# A nanobody against a DUF1795 protein, side chain by side chain

Let's begin with an isoleucine. It sits on a strand of our target, a DUF1795 domain-containing protein from Planctomycetaceae, and forms a hydrophobic patch with a nearby proline and one face of a helix. Around it lie the target's amino terminus and several charged side chains.

The target's sequence is: MSKTYASAGIQFIYPEDWELTEERGRDELTVSVNDGGTAQWSITLLREQPDPRHVLDQAVQAFREEYDELDIDESTLDLADQPALAVDLDFACFELLNSAFLRAFSVPGRTVLVLYQMTDHELEFLEPIFEAINSSLKIESAGD

Our binder is a 112-residue nanobody, which starts as: EVQLVESGGGLVQAGGSLRLSCVASGIDIDDYALAWYRQPPGNERDWVATIYEDTIKYADSVKGRFTVSRDNAKNTLYLQMNSLEPEDTATYYCWDFDYNIWGQGTLVTVSS

Predicted structure:
């Protein structure tokens, strides 16, 4: 069965067996769901409304500092009915190939960063789940 | 046991229409997130559309041409495909979010 997170002006579904965590700071909220292993999906809401490009660049730089071999692919796509800047990353961690997917965009009052990742072994199995979480994402006053 | 069975595929001329069906058993489609995917011959699987509650989302490549609907009495998800193009040729799959299961697929071939 799926569960629904609905708080802080966002809503999304996630698998019942995944763990949900919230981390609250002064100007940001991060909500994450994970499968208890290597797969994770998270959304970060930034009240200071930084430029989505800047948010993506900072996140990518953090990956560059952590991983020596980082393959980067940039694009644009729609998420939560908003145009989003997108970055797809491929990297090695502990001899395992991993993929990370970053999406950033602005809504009224907040800048949004969605980040999800999994190992390449999980990609075909988990990709539909992440796509469904993304498709279910609603942001209050999206399109206003 | 949870099971999804697609049907309705076949050969159609470009510009034509087909309606695919996905019959579910062991779950109520009304309560679950379901999706259509397709796999063109020799290519990776592509997302087509997702339905959850009253929300339906479509891939850009099919918007305006494809329509998802469901019949709760028949426990069936539908994909109405109009204005078909040869690039729509693929095996179409129904997928369930909660169980992460696939149907066996139904082949659609669009000829020029």

Every structure and binding effect here is a computed estimate that only experiments could confirm. Each mutant is built from, and compared with, the working design, meaning the best design so far.

## CDR3 between strand and helix

We start in the binder's CDR3 with p.Phe97Trp, and the result is a large predicted loss. Phe97 lies against our isoleucine, target Ile13, along with Ser2, Tyr14 and Pro15 on the target's strands and Ile129, Ala132 and Ile133 on its helix. With tryptophan, the nanobody cannot be placed reliably. The larger ring may simply not fit.

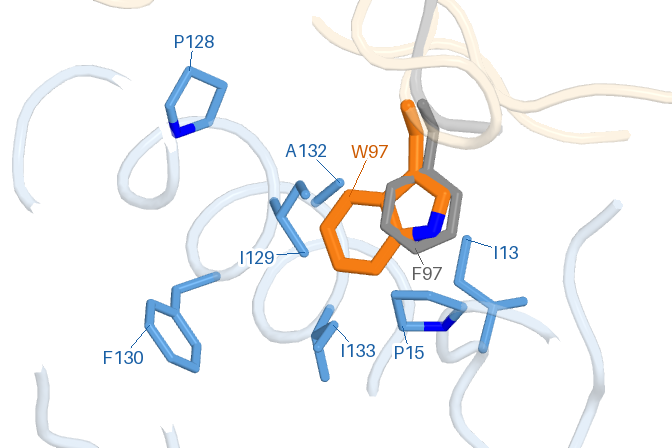
The p.Phe97Trp mutant is laid onto the earlier pose, with the old side chain gray, the new one orange, and target residues including Ile13, Pro15 and Ile129 blue. Dashes in these pictures mark polar contacts in a single prediction; the discussion ignores those that don't recur across predictions.

With p.Tyr52Arg + p.Phe97Gly, predicted affinity falls steeply. In the working design, Tyr52 of CDR2 hydrogen-bonds to target Thr4 and leans on target Ile13. The mutant gives up both aromatic rings and has no dependable binding mode, though this pair alone cannot tell us which change matters.

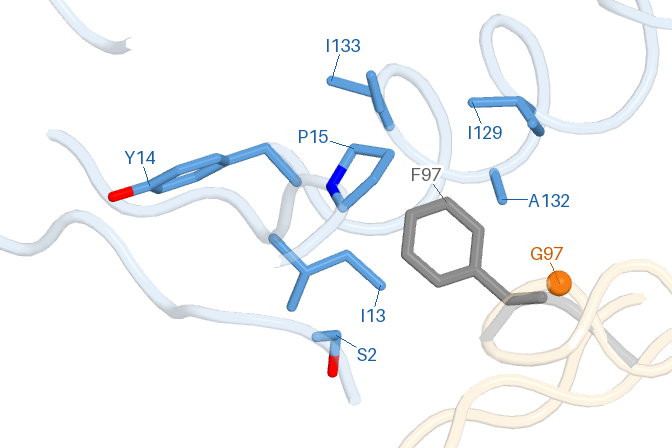
The p.Phe97Gly substitution of the double mutant is overlaid on the earlier pose, near target Ile13, Pro15 and Ala132.

Now take p.Phe97Gly by itself: it underperforms in silico by a wide margin. Glycine has no side chain to cover the patch, and again no convincing complex emerges. Removing this ring is enough for a large loss, so the effect of Arg52 remains unknown.

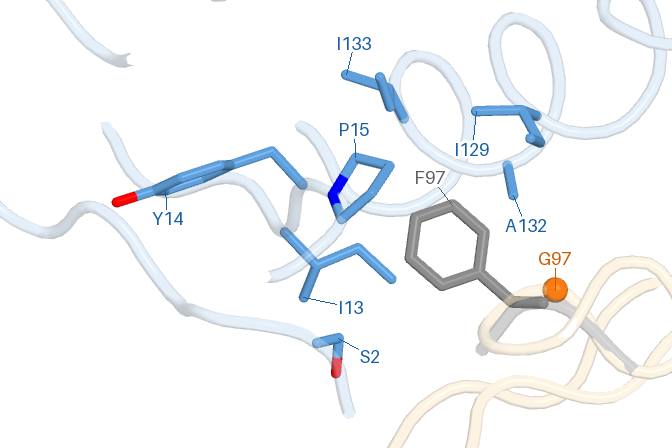
The p.Phe97Gly mutant is shown on the earlier pose with target Ile13, Tyr14, Pro15 and Ile129.

## The target's amino terminus and the patch beside it

One position along, p.Asp98Asn brings a large predicted loss. Asp98 rests against target Met1 and Ser2, hydrogen-bonding to the serine's backbone and side chain. Asparagine is nearly the same shape, yet the binder's placement becomes uncertain. This suggests that the charge, or the carboxylate's ability to accept hydrogen bonds, matters here.

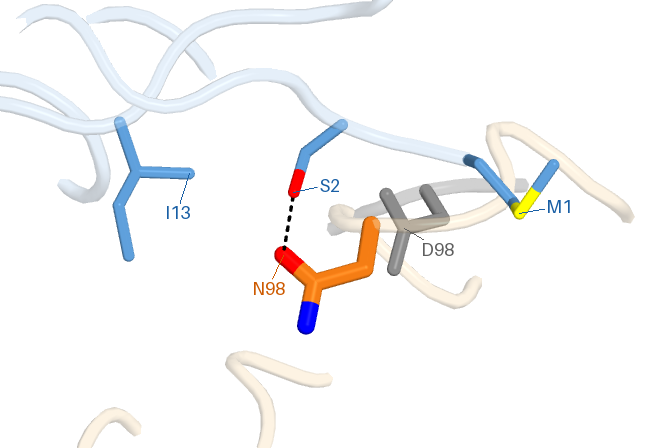
Here p.Asp98Asn appears beside target Met1, Ser2 and Ile13.

In CDR1 we have p.Ala33Leu, and predicted affinity rises. Alanine only grazes target Ile13, whereas leucine packs against both Ile13 and Ala132, plausibly filling space between strand and helix. Elsewhere, binder Glu53 gains a salt bridge to target Lys138, and binder Asp98 gains a backbone hydrogen bond to target Met1 while losing its packing on Ser2. Binder Asn100 loses its hydrogen bond to the backbone of target Phe125. We carry Leu33 forward.

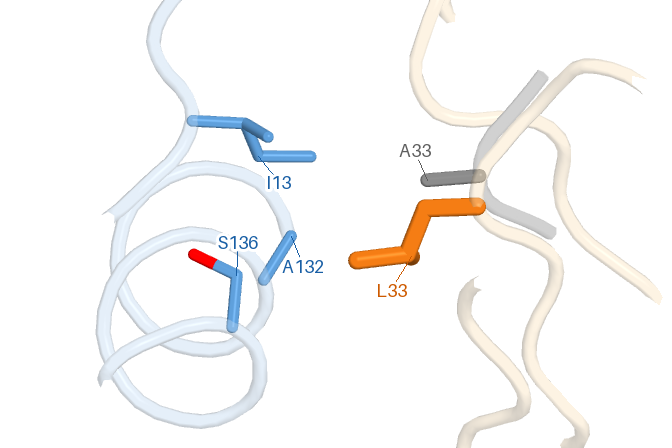
The p.Ala33Leu substitution is drawn with target Ile13, Ala132 and Ser136.

Against this new working design, p.Phe97Pro heavily underperforms in silico. The ring spanning target Ile13 to Ala132 is gone, and the model finds no trustworthy arrangement. Proline offers less surface and constrains the backbone, and either could be responsible.

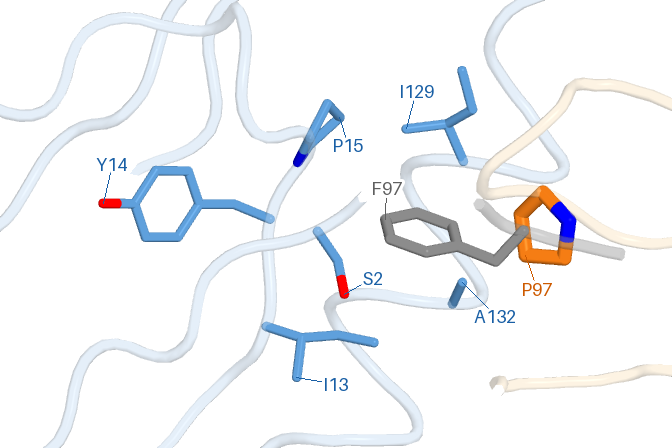
The p.Phe97Pro mutant is superimposed on the earlier pose, among target Ile13, Pro15, Ile129 and Ala132.

Back in CDR1, p.Tyr32Asp gives a large predicted loss. Tyr32 merely brushes target Met1, yet with aspartate the complex is no longer well defined. So faint a contact does not explain the result.

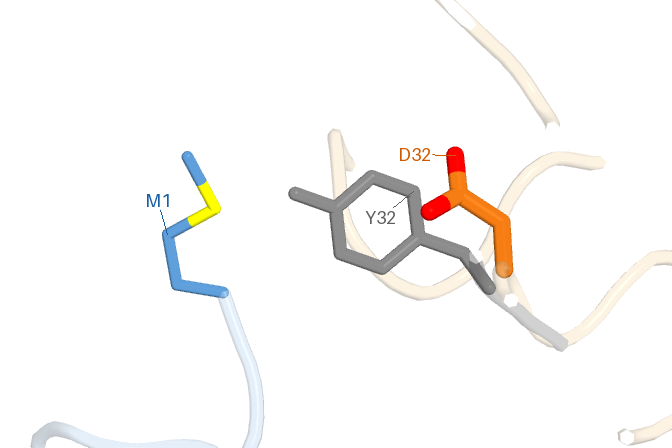
The p.Tyr32Asp mutant is placed on the earlier pose next to target Met1.

## The polar edges

Over in CDR2, p.Lys57Arg produces a large predicted gain. Lysine lies against target Ser135 and hydrogen-bonds to its backbone. Arginine keeps both interactions and adds a salt bridge to target Asp81, which lysine makes in the starting model but not in the current one. The longer reach and broad guanidinium group may make these partners easier to hold together. Arg57 joins the working design.

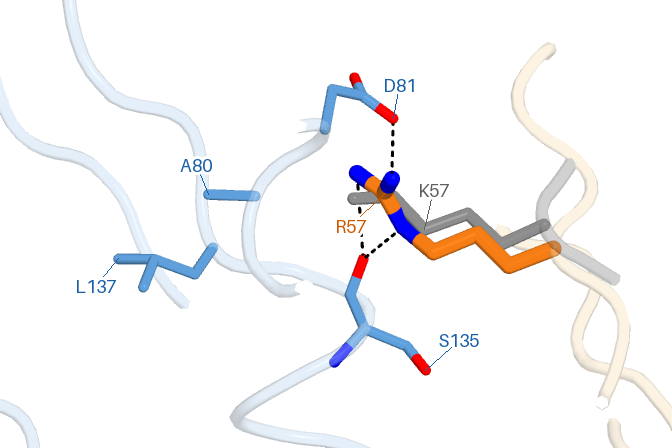
The p.Lys57Arg substitution is shown with target Ala80, Asp81, Ser135 and Leu137.

With p.Asp98Thr in CDR3, predicted affinity falls. Threonine preserves the packing and backbone hydrogen bond with target Met1, but loses the hydrogen bonds to Ser2. Binder Tyr99 also leaves Met1, while binder Asn100 gains contact with target Phe125. Together with the asparagine result, this points to a preference for a carboxylate beside target Ser2.

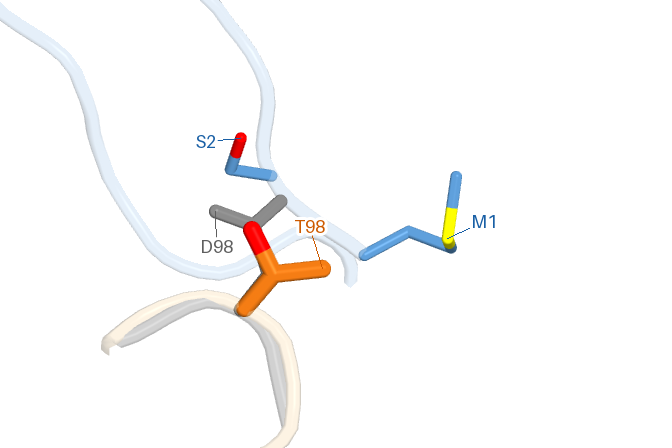
Target Met1 and Ser2 are drawn beside p.Asp98Thr.

The pair p.Arg57Glu + p.Asn100Gln underperforms in silico. Glu57 still touches and hydrogen-bonds to target Ser135, but the bridge to Asp81 disappears. In CDR3, Gln100 packs against target Ile129, which asparagine hardly reaches, and framework Trp47 loses contact with target Glu131. Placing an acid near target Asp81 is a reasonable suspect, but we cannot separate the substitutions.

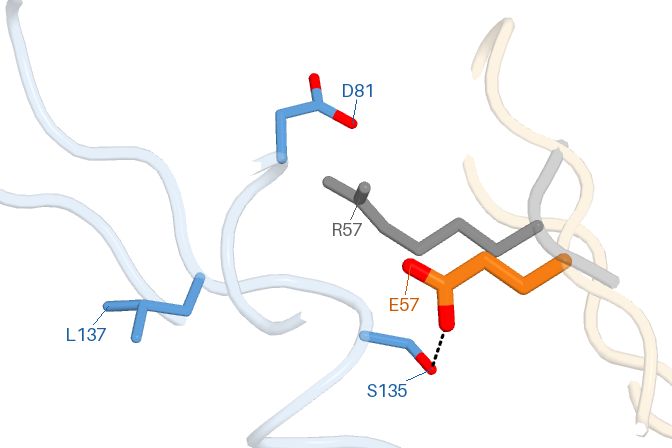
The p.Arg57Glu substitution is seen with target Asp81, Ser135 and Leu137.

## Along the target's helix

Adding a hydroxyl through p.Phe97Tyr leads to a predicted loss. Tyrosine retains much of the packing and hydrogen-bonds to the backbone of target Tyr14, but no longer packs against Tyr14 or Pro15. Binder Arg57 also rearranges, trading target Asp81 and the Ser135 backbone for Glu131, the Asp78 backbone and the Ser135 side chain. The ring's new hydrogen bond apparently does not repay its altered fit.

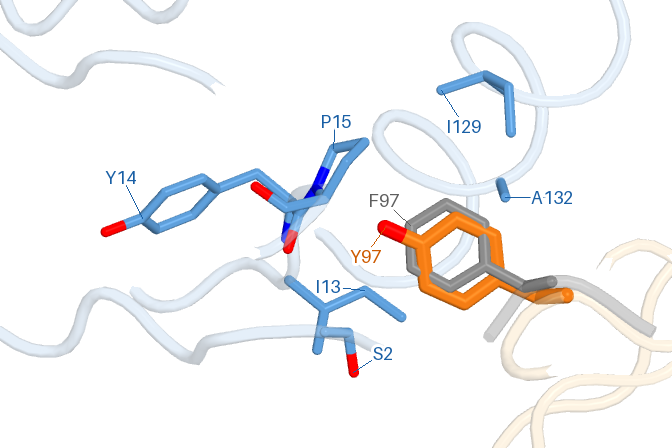
The p.Phe97Tyr substitution sits among target Ile13, Tyr14, Pro15 and Ile129.

For p.Arg57Leu, predicted affinity falls sharply. Leucine's side chain can form neither arginine's salt bridge to target Asp81 nor its hydrogen bond to Ser135, and no reliable complex results. Even the glutamate-bearing mutant, which still bonds to Ser135, loses less, so hydrogen bonding probably matters here as well as charge.

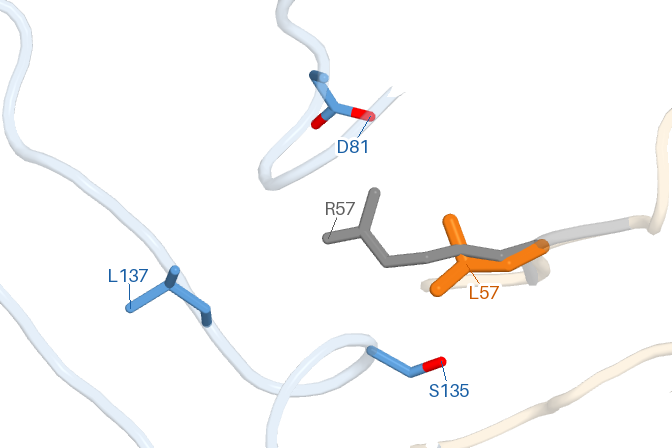
The p.Arg57Leu mutant is laid over the earlier pose, with target Asp81, Ser135 and Leu137.

Shortening a CDR1 side chain with p.Leu33Val causes a large predicted loss. Valine keeps target Ile13 but misses Ala132. The binder also loses Glu53's bridge to target Lys138, Asp98's bond to the target Ser2 side chain, and Tyr99's contact with target Met1. Like alanine, valine seems too short to link strand and helix.

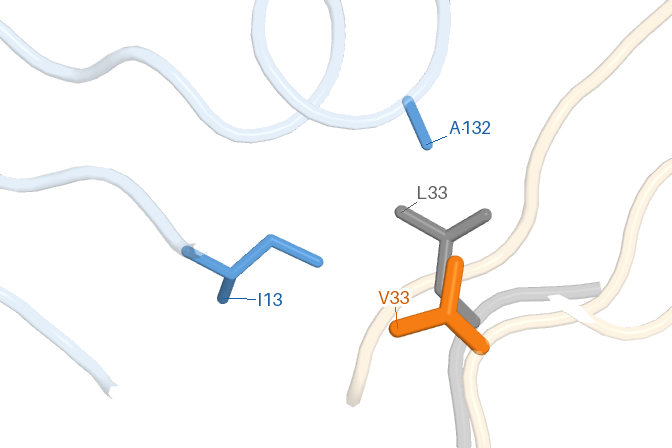
The p.Leu33Val substitution is pictured with target Ile13 and Ala132.

## The hydrophobic patch and its rim

Next comes p.Tyr32Arg + p.Asn100Arg, which outperforms the working design in silico. Position 32 has no persistent target contact before or after. Arg100 turns a glancing touch on target Ile129 into packing and forms a salt bridge with target Asp17, while framework Arg45 loses its hydrogen bond to the backbone of target Glu124. Arginine's hydrocarbon stem and charged tip seem suited to this boundary, but neither substitution is tested alone, so neither can claim the gain. We keep both.

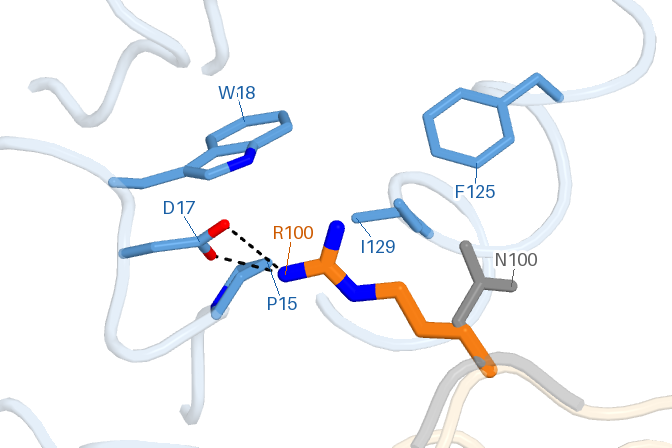
The p.Asn100Arg substitution appears with target Pro15, Asp17, Trp18, Phe125 and Ile129.

With p.Leu33Phe, we see a predicted loss. The ring keeps target Ile13 and Ala132 and extends to Ser135, which also gains a hydrogen bond from binder Thr50. However, binder Tyr52 comes away from target Ser136. The added contacts bring no net benefit, perhaps because the ring crowds its neighbors.

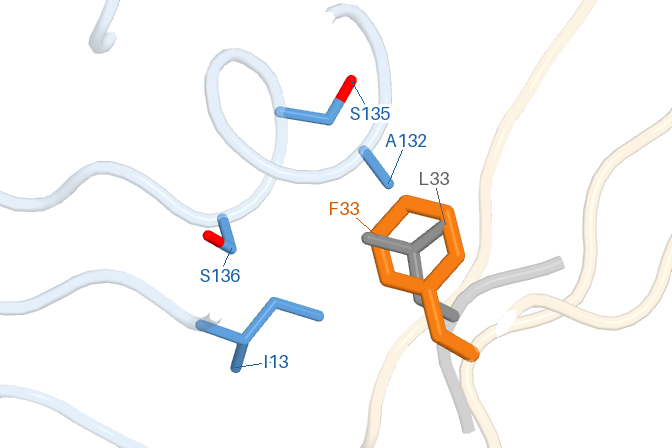
Target Ile13, Ala132, Ser135 and Ser136 are shown around p.Leu33Phe.

In CDR3, p.Phe97Leu greatly underperforms in silico. Of phenylalanine's broad footprint, leucine retains only target Ile129, and the nanobody shifts on the surface. Hydrophobicity alone appears insufficient without the flat ring.

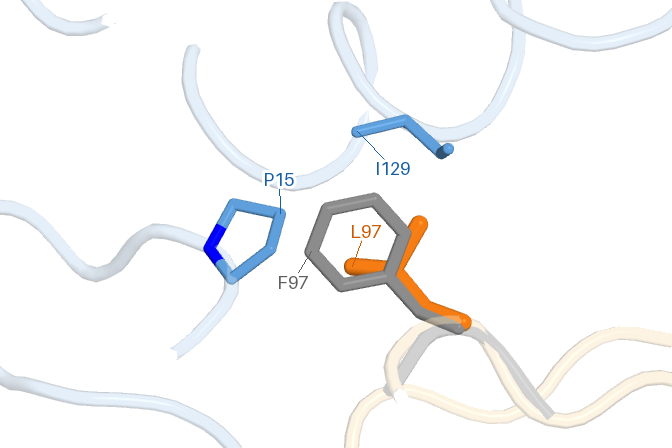
For p.Phe97Leu, the old binder is laid onto the new pose, with target Pro15 and Ile129.

The nearby p.Tyr99Met leaves predicted affinity essentially unchanged. Tyrosine rests on target Met1 and methionine finds no lasting partner, so that contact seems dispensable. The working design keeps Tyr99.

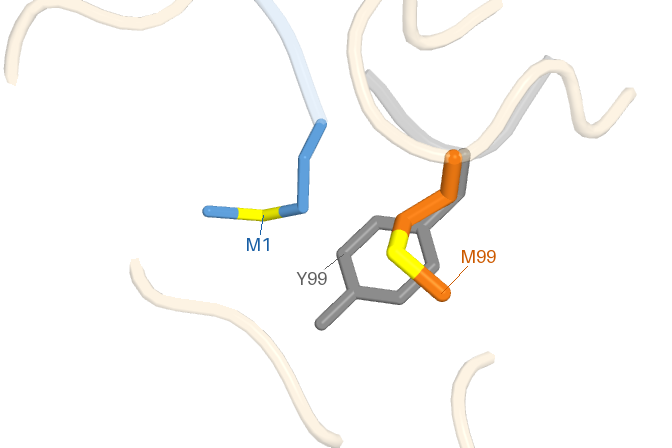
The p.Tyr99Met substitution is drawn with target Met1.

## The whole interface

The best design carries p.Tyr32Arg + p.Ala33Leu + p.Lys57Arg + p.Asn100Arg. It shows a large predicted gain over the start, and its interface is modelled with confidence.

Its sequence is: EVQLVESGGGLVQAGGSLRLSCVASGIDIDDRLLAWYRQPPGNERDWVATIYEDTIRYADSVKGRFTVSRDNAKNTLYLQMNSLEPEDTATYYCWDFDYRIWGQGTLVTVSS

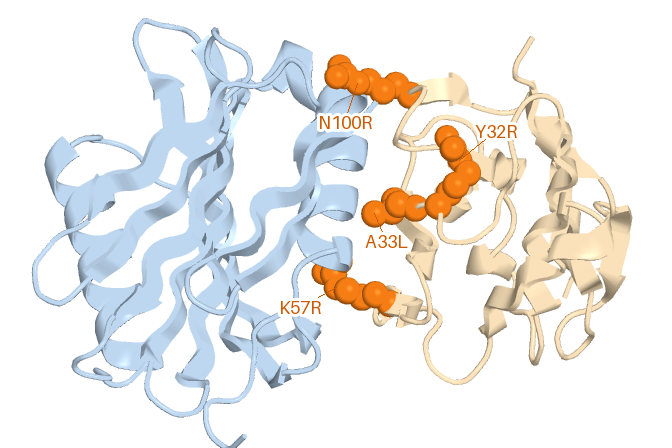
The final complex shows the target in pale blue and the binder in pale orange, with side chains that differ from the start as orange spheres.

So what does this target want? At the center, the predictions favor a closely fitted hydrophobic pair: binder Phe97 across target Ile13, Pro15, Ile129 and Ala132, and binder Leu33 linking Ile13 to Ala132. The binder's Tyr37, Trp95 and Trp102 also cover the helix around target Pro128, though no mutant tests them.

At the edges, the predictions favor aspartate at binder position 98, bonded to the target's amino-terminal residues, and arginine at 57, beside target Ser135. That arginine's acidic partner varies, and in the final model it is target Glu131 rather than Asp81. Arginine at binder position 100, facing target Asp17, is favored at least in company with Arg32, while position 99 tolerates methionine.

The binder changes to avoid, by these predictions, are enlarging, shrinking or hydroxylating Phe97, going shorter or bulkier than leucine at 33, neutralizing Asp98, placing aspartate at 32, and putting leucine, or probably an acid, at 57.